# A nanobody against 7,8-dihydroneopterin aldolase

The nanobody covers a largely helical surface of 7,8-dihydroneopterin aldolase from Bacteroidota, where small nonpolar patches lie among charged and polar side chains.

Target sequence: MAKHTIEVNGIKCYSFHGCLVEEEKIGGHYTVNVSIVTNFEKSFKSDELKDTVDYVSINAIVKSEMDIRSKLIEHVGHRIIKRLKQEIKGIQSSKVKIIKHTPPIGGDVDDVAIIIEE

Starting binder: DVQLVESGGGLVQAGGSLGLSCAASGTTISNNWVGWYRQAPGKQREMVATSTPSGETNYADSAKGRFTISRDNAKNTVYLQMNSLKPEDTAVYYCNYVKILSITGGDVYWGQGTQVTVSS

The two are predicted to dock like this:
């Protein structure tokens, strides 16, 4: 079975995830990257939009779920994976990386990220 | 200014039906994502139904077979027909619109919500 990969990288979100009161009230910057393993064979031949993975739907799913607060970023990552599998046709597997950019100043760490693959 | 205004909520007995609508202004719903979400007291807002620009629909497992999302692009309105309602469907229902600006960019809009209460 042929394996082809689509990546949608750099989905920027301003979201309110986290356990801290400041995170819930002030929010923070996030970047979400999605990687989908699928099969492009139909689109190679047809050159038709309906025969490929809908990149815009991936963006829409991510944006909508990230706008719903979770205490744990892995929880929102799981919600995204679940919706991708339900709503995007032809997925063999998917990976979601959620990058939480730290508040500015005072830290040695640029970000914390989680990765969920299914 | 993008505004989403839900209507059609109310009190209904279990087994009954309600039709919700969401009128959009300040934007058009064609070529963009629309959906319905709900939030029960003390619970997280959750997806109920979505509709893609190409007309594909998706439903949460709790809604499949009972709820139908539809849209009227000419009226700039999204609908949710809810049948066979259960007390567990009691929630505030929110209209959702994702305005896509680029492959990775976009804005998310929510309505103010309409209350649906299903009595046993």

All structures and outcomes here are computed predictions about the interface, not measurements. Residues are numbered sequentially along each chain, without an antibody numbering scheme. Each variant is compared with the reference, the best design so far.

## The CDR2 and CDR3 binding loops

Q: True or false: arginine in place of Pro53, with tyrosine in place of Asn58, makes the nanobody a weaker binder.

A: True, predicted binding weakens, and neither CDR2 edit is kept. Pro53 has no stable partner, whereas Arg53 forms a salt bridge with target Asp54 and rests against target Val56. Tyr58 retains asparagine's packing against target Glu87 and adds a hydrogen bond to its backbone. Binder Ile100 loses target Ala60, but the contacts do not clearly explain the decline.

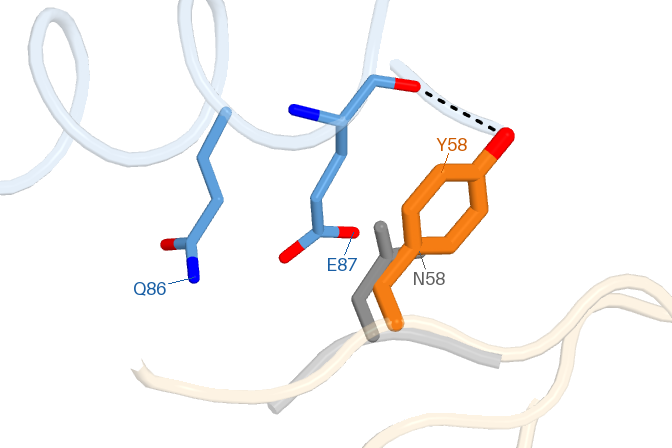
Tyrosine in place of Asn58 near target Gln86 and Glu87, with the old side chain gray, the new one orange and target residues blue. Here and below, any dashes link polar atoms that lie close in one sampled model; the discussion ignores those that don't recur across predictions.

Q: Does the variant with arginine in place of Pro53 and valines in place of Thr104 and Gly106 bind more tightly than the reference?

A: Yes, it is predicted to bind more tightly, and it becomes the reference. Arg53 again pairs with target Asp54. In CDR3, Val104 trades target Gly10 and Ile11 for Val8 and Tyr55, and its backbone bonds to target Asn59. Val106 keeps glycine's backbone hydrogen bond to target Lys63 while adding packing against target Val56, Asn59 and Lys63. Covering nonpolar surface plausibly helps, though no edit is isolated.

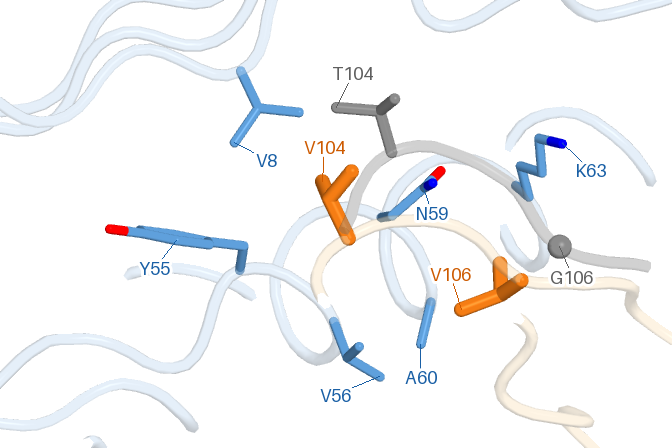
Valines in place of Thr104 and Gly106 near target Val8, Tyr55, Val56, Asn59 and Lys63, with the old binder laid onto the new pose.

Q: How do phenylalanine in place of Thr50 and leucine in place of Glu56 alter the way the binder recognises the target?

A: Predicted recognition worsens greatly. In the reference, these CDR2 residues graze a charged patch: Thr50 at target Arg83 and Glu87, and Glu56 at target Lys89. Greasy replacements may suit it poorly, but the variant cannot be placed reliably, so its contacts are unknown.

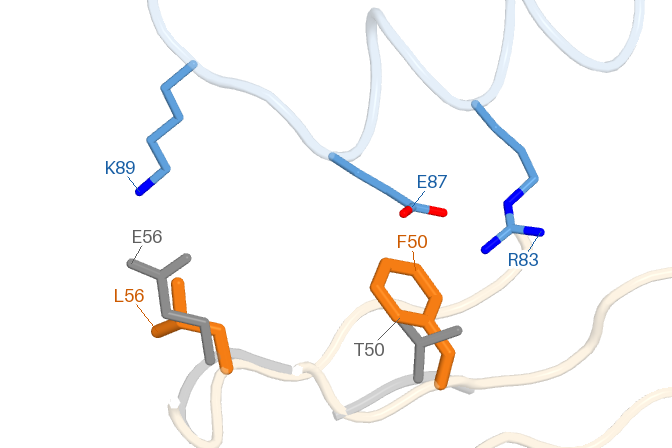
Phenylalanine in place of Thr50 and leucine in place of Glu56, with target Arg83, Glu87 and Lys89.

Q: True or false: serine in place of Arg53, proline in place of Glu56 and phenylalanine in place of Asn96 weaken the binder.

A: True, modelled binding is far weaker. No dependable bound arrangement emerges. Serine cannot reproduce the salt bridge to target Asp54, proline removes a negative charge near target Lys89, and phenylalanine adds bulk where CDR3 brushes target Ser64. Any of these could contribute.

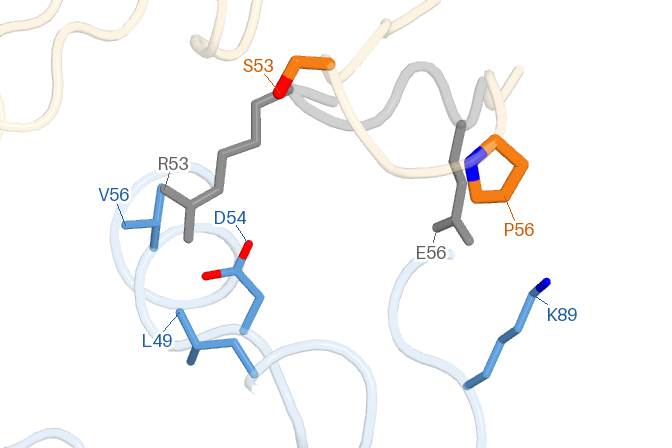
Serine in place of Arg53 and proline in place of Glu56, laid onto the reference pose near target Leu49, Asp54, Val56 and Lys89.

Q: Does the variant with tyrosine in place of Arg53, methionine in place of Val106 and aspartate in place of Val108 bind more tightly?

A: No, it is expected to bind far less tightly. Its position on the target is uncertain. Tyrosine lacks the charge that pairs with target Asp54, and both lost valines lie against target Lys63 in the reference, so charge pairing and packing may suffer together.

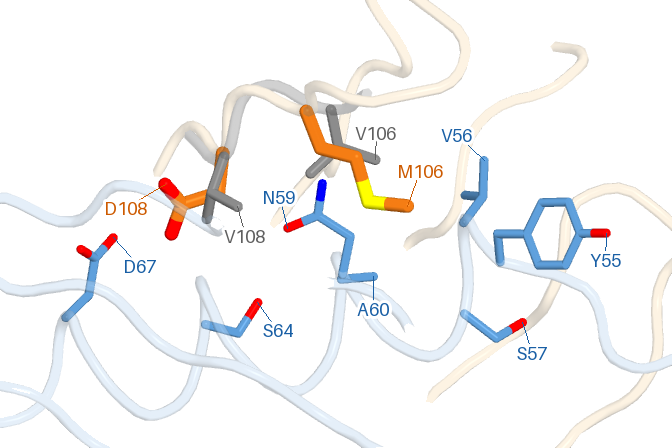
Methionine in place of Val106 and aspartate in place of Val108, laid onto the reference pose near target Val56, Asn59, Ser64 and Asp67.

Q: How does glutamate in place of the binder's Ile103 alter recognition?

A: Predicted recognition improves, and the edit is carried forward. Both side chains lie against target Tyr55, so the contacts leave the gain unexplained. Glutamate may preserve this CDR3 packing with its carbon stem while offering water a charged tip.

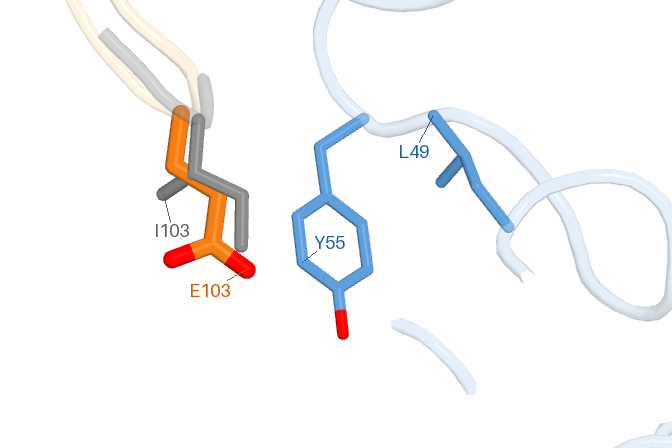
Glutamate in place of Ile103, with target Leu49 and Tyr55.

Q: True or false: tyrosine in place of Thr52 and aspartate in place of Ser54 weaken the binder.

A: False, predicted binding strengthens, and both CDR2 edits join the reference. Thr52 only skims target Ser57, whereas the longer tyrosine packs against target Glu87 and hydrogen-bonds to it. Binder Asn58 gains a bond to the backbone of target Gln86, although CDR3 gives up some packing. Binder position 54 has no lasting contact before or after.

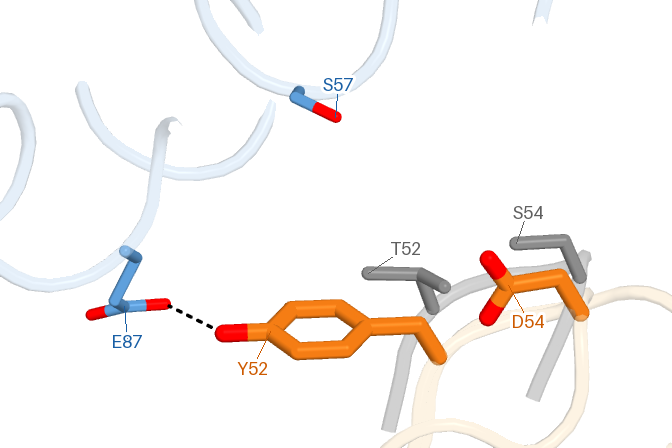
Tyrosine in place of Thr52 and aspartate in place of Ser54, with target Ser57 and Glu87.

## Around the target's Lys63 and Glu87

Q: Does the variant with lysine in place of Glu56 and aspartates in place of Asn96 and Gly105 bind more tightly than the reference?

A: No, computed binding is much weaker. The reference's Glu56 now forms a salt bridge with target Lys89, which the like-charged lysine forfeits. Position 96 still only brushes target Ser64. Asp105 gains a salt bridge to target Lys63, but packing against target Tyr55, Val56 and Arg83 is reduced. A new charge pair need not mean a better interface.

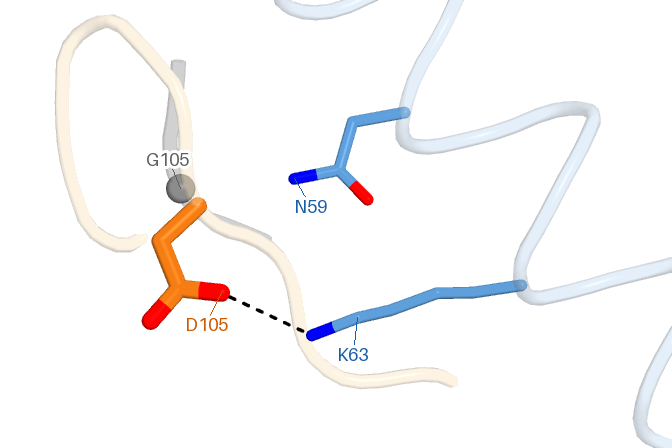
Aspartate in place of Gly105, with target Asn59 and Lys63.

Q: How do serine in place of Thr50, lysine in place of Val104 and aspartate in place of Gly105 alter the binder's recognition of the target?

A: Modelled recognition worsens sharply. Ser50 gains a hydrogen bond to target Glu87, and Asp105 again pairs with target Lys63. Lys104 keeps the backbone bond to target Asn59, but neither it nor binder Glu103 rests on target Tyr55. The new charges may disturb CDR3's packing.

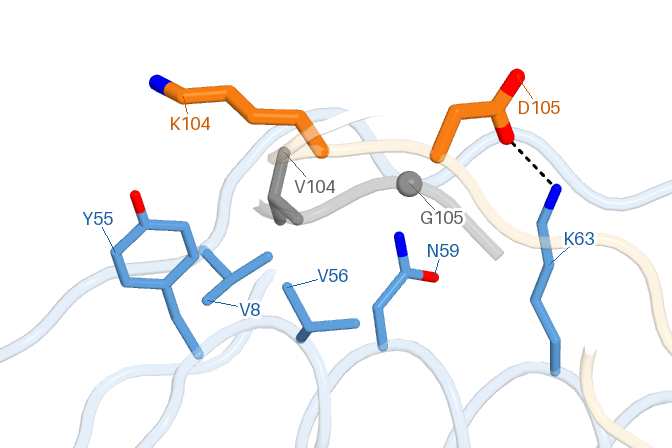
Lysine in place of Val104 and aspartate in place of Gly105, with target Tyr55, Val56, Asn59 and Lys63.

Q: True or false: methionine in place of Val106, on its own, weakens the binder.

A: True, it is predicted to become far weaker. Valine sits against target Val56 and Asn59, with its backbone bonded to target Lys63. The methionine variant has no trustworthy placement, which suggests that a longer side chain does not fit so close to this helix.

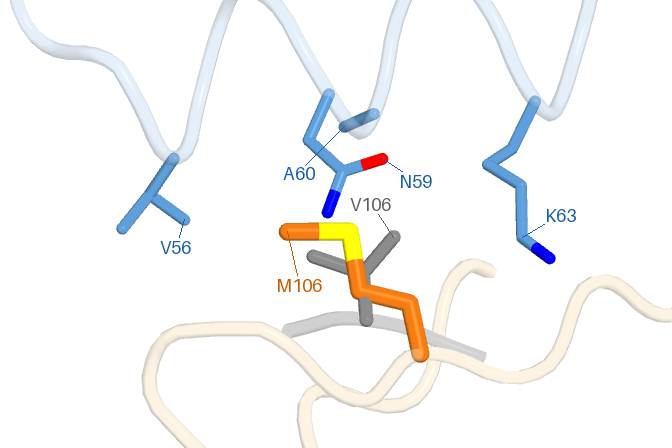
Methionine in place of Val106, with target Val56, Asn59, Ala60 and Lys63.

Q: Does the variant with threonine in place of Tyr52 bind more tightly than the reference?

A: No, far less tightly in the prediction. Threonine hardly reaches target Glu87, losing tyrosine's packing and hydrogen bond, although binder Thr50 now bonds there. Framework Gln44 also loses hold of target Arg79. Because binder Asp54 remains, this reversal isolates Tyr52 as important to the reference.

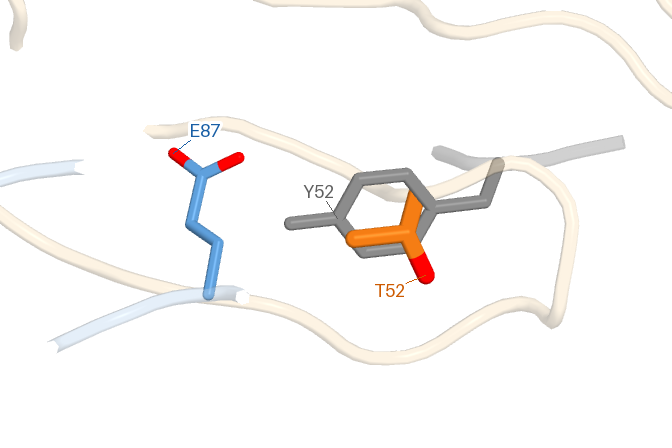
Threonine in place of Tyr52, with target Glu87.

Q: How do aspartate in place of Tyr52 and tyrosine in place of Val108 change the way the binder recognises the target?

A: Predicted recognition becomes much worse. Asp52 loses target Glu87, whose negative charge may repel it. Val108 lies against target Lys63 and Ser64, while Tyr108 lies against Lys63 and Asp67 and hydrogen-bonds to the latter. Binder Val106 loses its backbone bond. Removing Tyr52 is a likely cause, leaving Tyr108's own effect unknown.

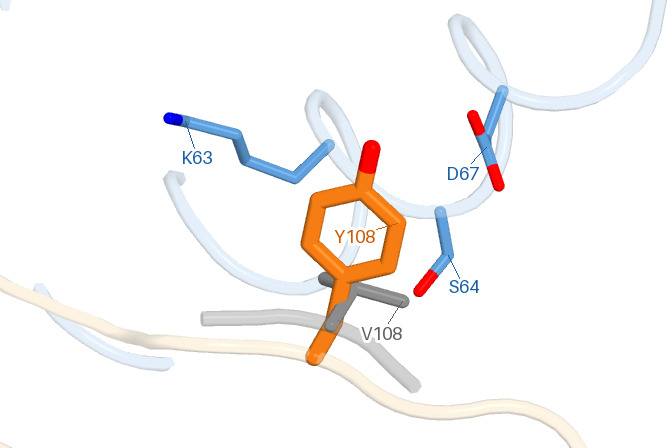
Tyrosine in place of Val108, with target Lys63, Ser64 and Asp67.

## Along the target helix from Tyr55 to Ser64

Q: True or false: asparagine in place of Gly105 weakens the binder.

A: False; its predicted binding barely shifts, and the reference stays. Either residue makes only glancing contact with target Asn59. Binder Glu103 slips off target Tyr55 without evident cost.

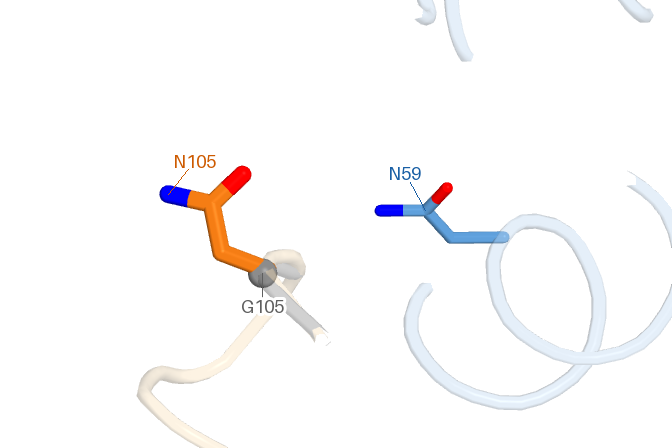
Asparagine in place of Gly105, with target Asn59.

Q: Does the variant with glutamate in place of Ser102 bind more tightly than the reference?

A: No, it is expected to bind less tightly. This CDR3 position only grazes target Val56 with either side chain. Binder Val106 shifts some packing from target Val56 to Lys63, but the contacts offer no firm explanation.

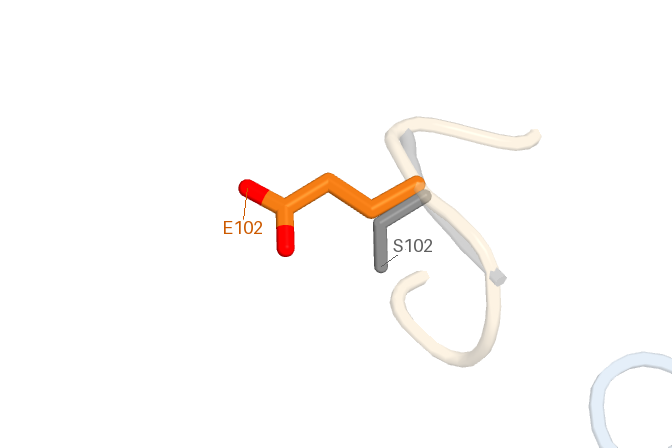
Glutamate in place of Ser102, with no target residue close enough to draw.

Q: How do arginine in place of Thr50 and histidine in place of Gly105 alter the binder's recognition of the target?

A: Computed recognition worsens greatly. Like the residues they replace, both make only marginal contact, Arg50 with target Ser64 and Glu87, and His105 with target Asn59. Binder Gln44 loses its hydrogen bond to target Arg79, and Val106 leaves target Val56. The extra bulk may shift how the binder sits.

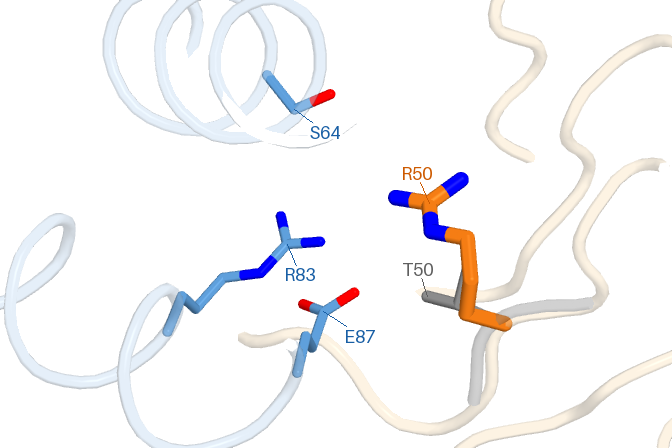
Arginine in place of Thr50, with target Ser64, Arg83 and Glu87.

Q: True or false: aspartate in place of Ser102 weakens the binder.

A: False; modelled binding is about the same, and serine stays. Both residues just brush target Val56. Since aspartate is tolerated, negative charge alone seems not to explain glutamate's result, and length may matter.

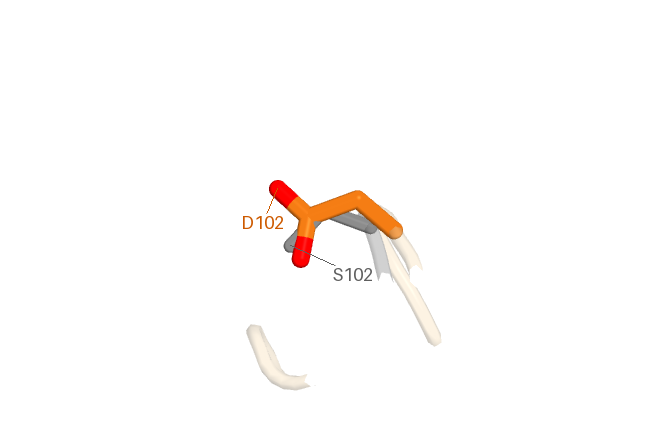
Aspartate in place of Ser102, with no target residue near enough to show.

Q: Does the variant with tyrosines in place of Trp33 and Asn58 bind more tightly than the reference?

A: No, it is predicted to bind about as tightly, and neither edit is kept. In CDR1, Trp33 covers target Ser57, Ala60 and Ile61. Tyr33 exchanges target Ile61 for Val56 and hydrogen-bonds to target Asp54 and Ser57. Tyr58 trades bonds with target Gln86 for bonding to the backbone of target Glu87, while binder Val106 loses its backbone bond. Gains and losses may cancel.

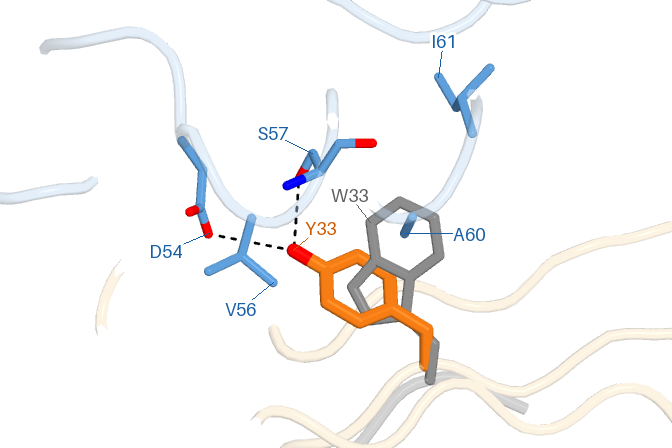
Tyrosine in place of Trp33, with target Asp54, Val56, Ser57, Ala60 and Ile61.

## The whole interface

The best design carries Tyr52, Arg53, Asp54, Glu103, Val104 and Val106. It is predicted to bind far better than the starting design, with a confidently modelled interface.

Final binder: DVQLVESGGGLVQAGGSLGLSCAASGTTISNNWVGWYRQAPGKQREMVATSYRDGETNYADSAKGRFTISRDNAKNTVYLQMNSLKPEDTAVYYCNYVKILSEVGVDVYWGQGTQVTVSS

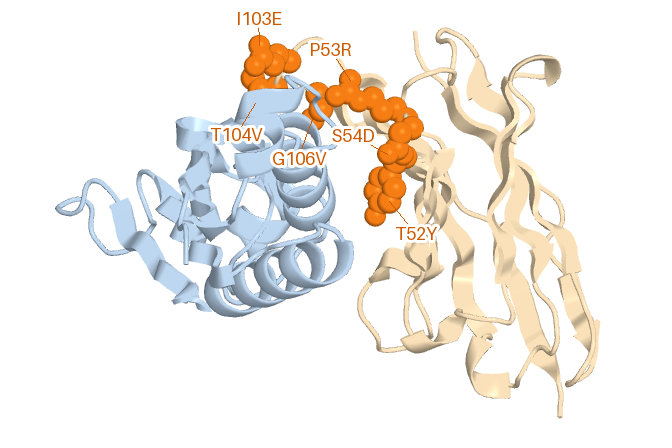
The final complex, with the target pale blue, the binder pale orange and side chains that differ from the start as orange spheres.

In CDR2, the predictions favor side chains that complement the target's charges. Tyr52, reaching target Glu87, has the clearest support. Positive Arg53 pairs with target Asp54 and negative Glu56 with target Lys89, though neither is tested alone.

In CDR3, they favor compact nonpolar residues at 104 and 106, against target Tyr55 and Val56, with backbone hydrogen bonds to target Asn59 and Lys63. Glutamate is preferred to isoleucine at binder position 103. An aromatic ring at 33 covers the same helix, while the unedited framework residues Tyr37, Gln44, Arg45, Met47 and Trp110 hold the region around target Asp67, Ile68, Arg79 and Arg83.

The predictions argue against shortening the binder's Tyr52, lengthening Val106 to methionine or placing glutamate at 102. Bulky residues at 50, aspartate at 105 and removal of Glu56 also call for caution, although their poor results all come in combination with other edits.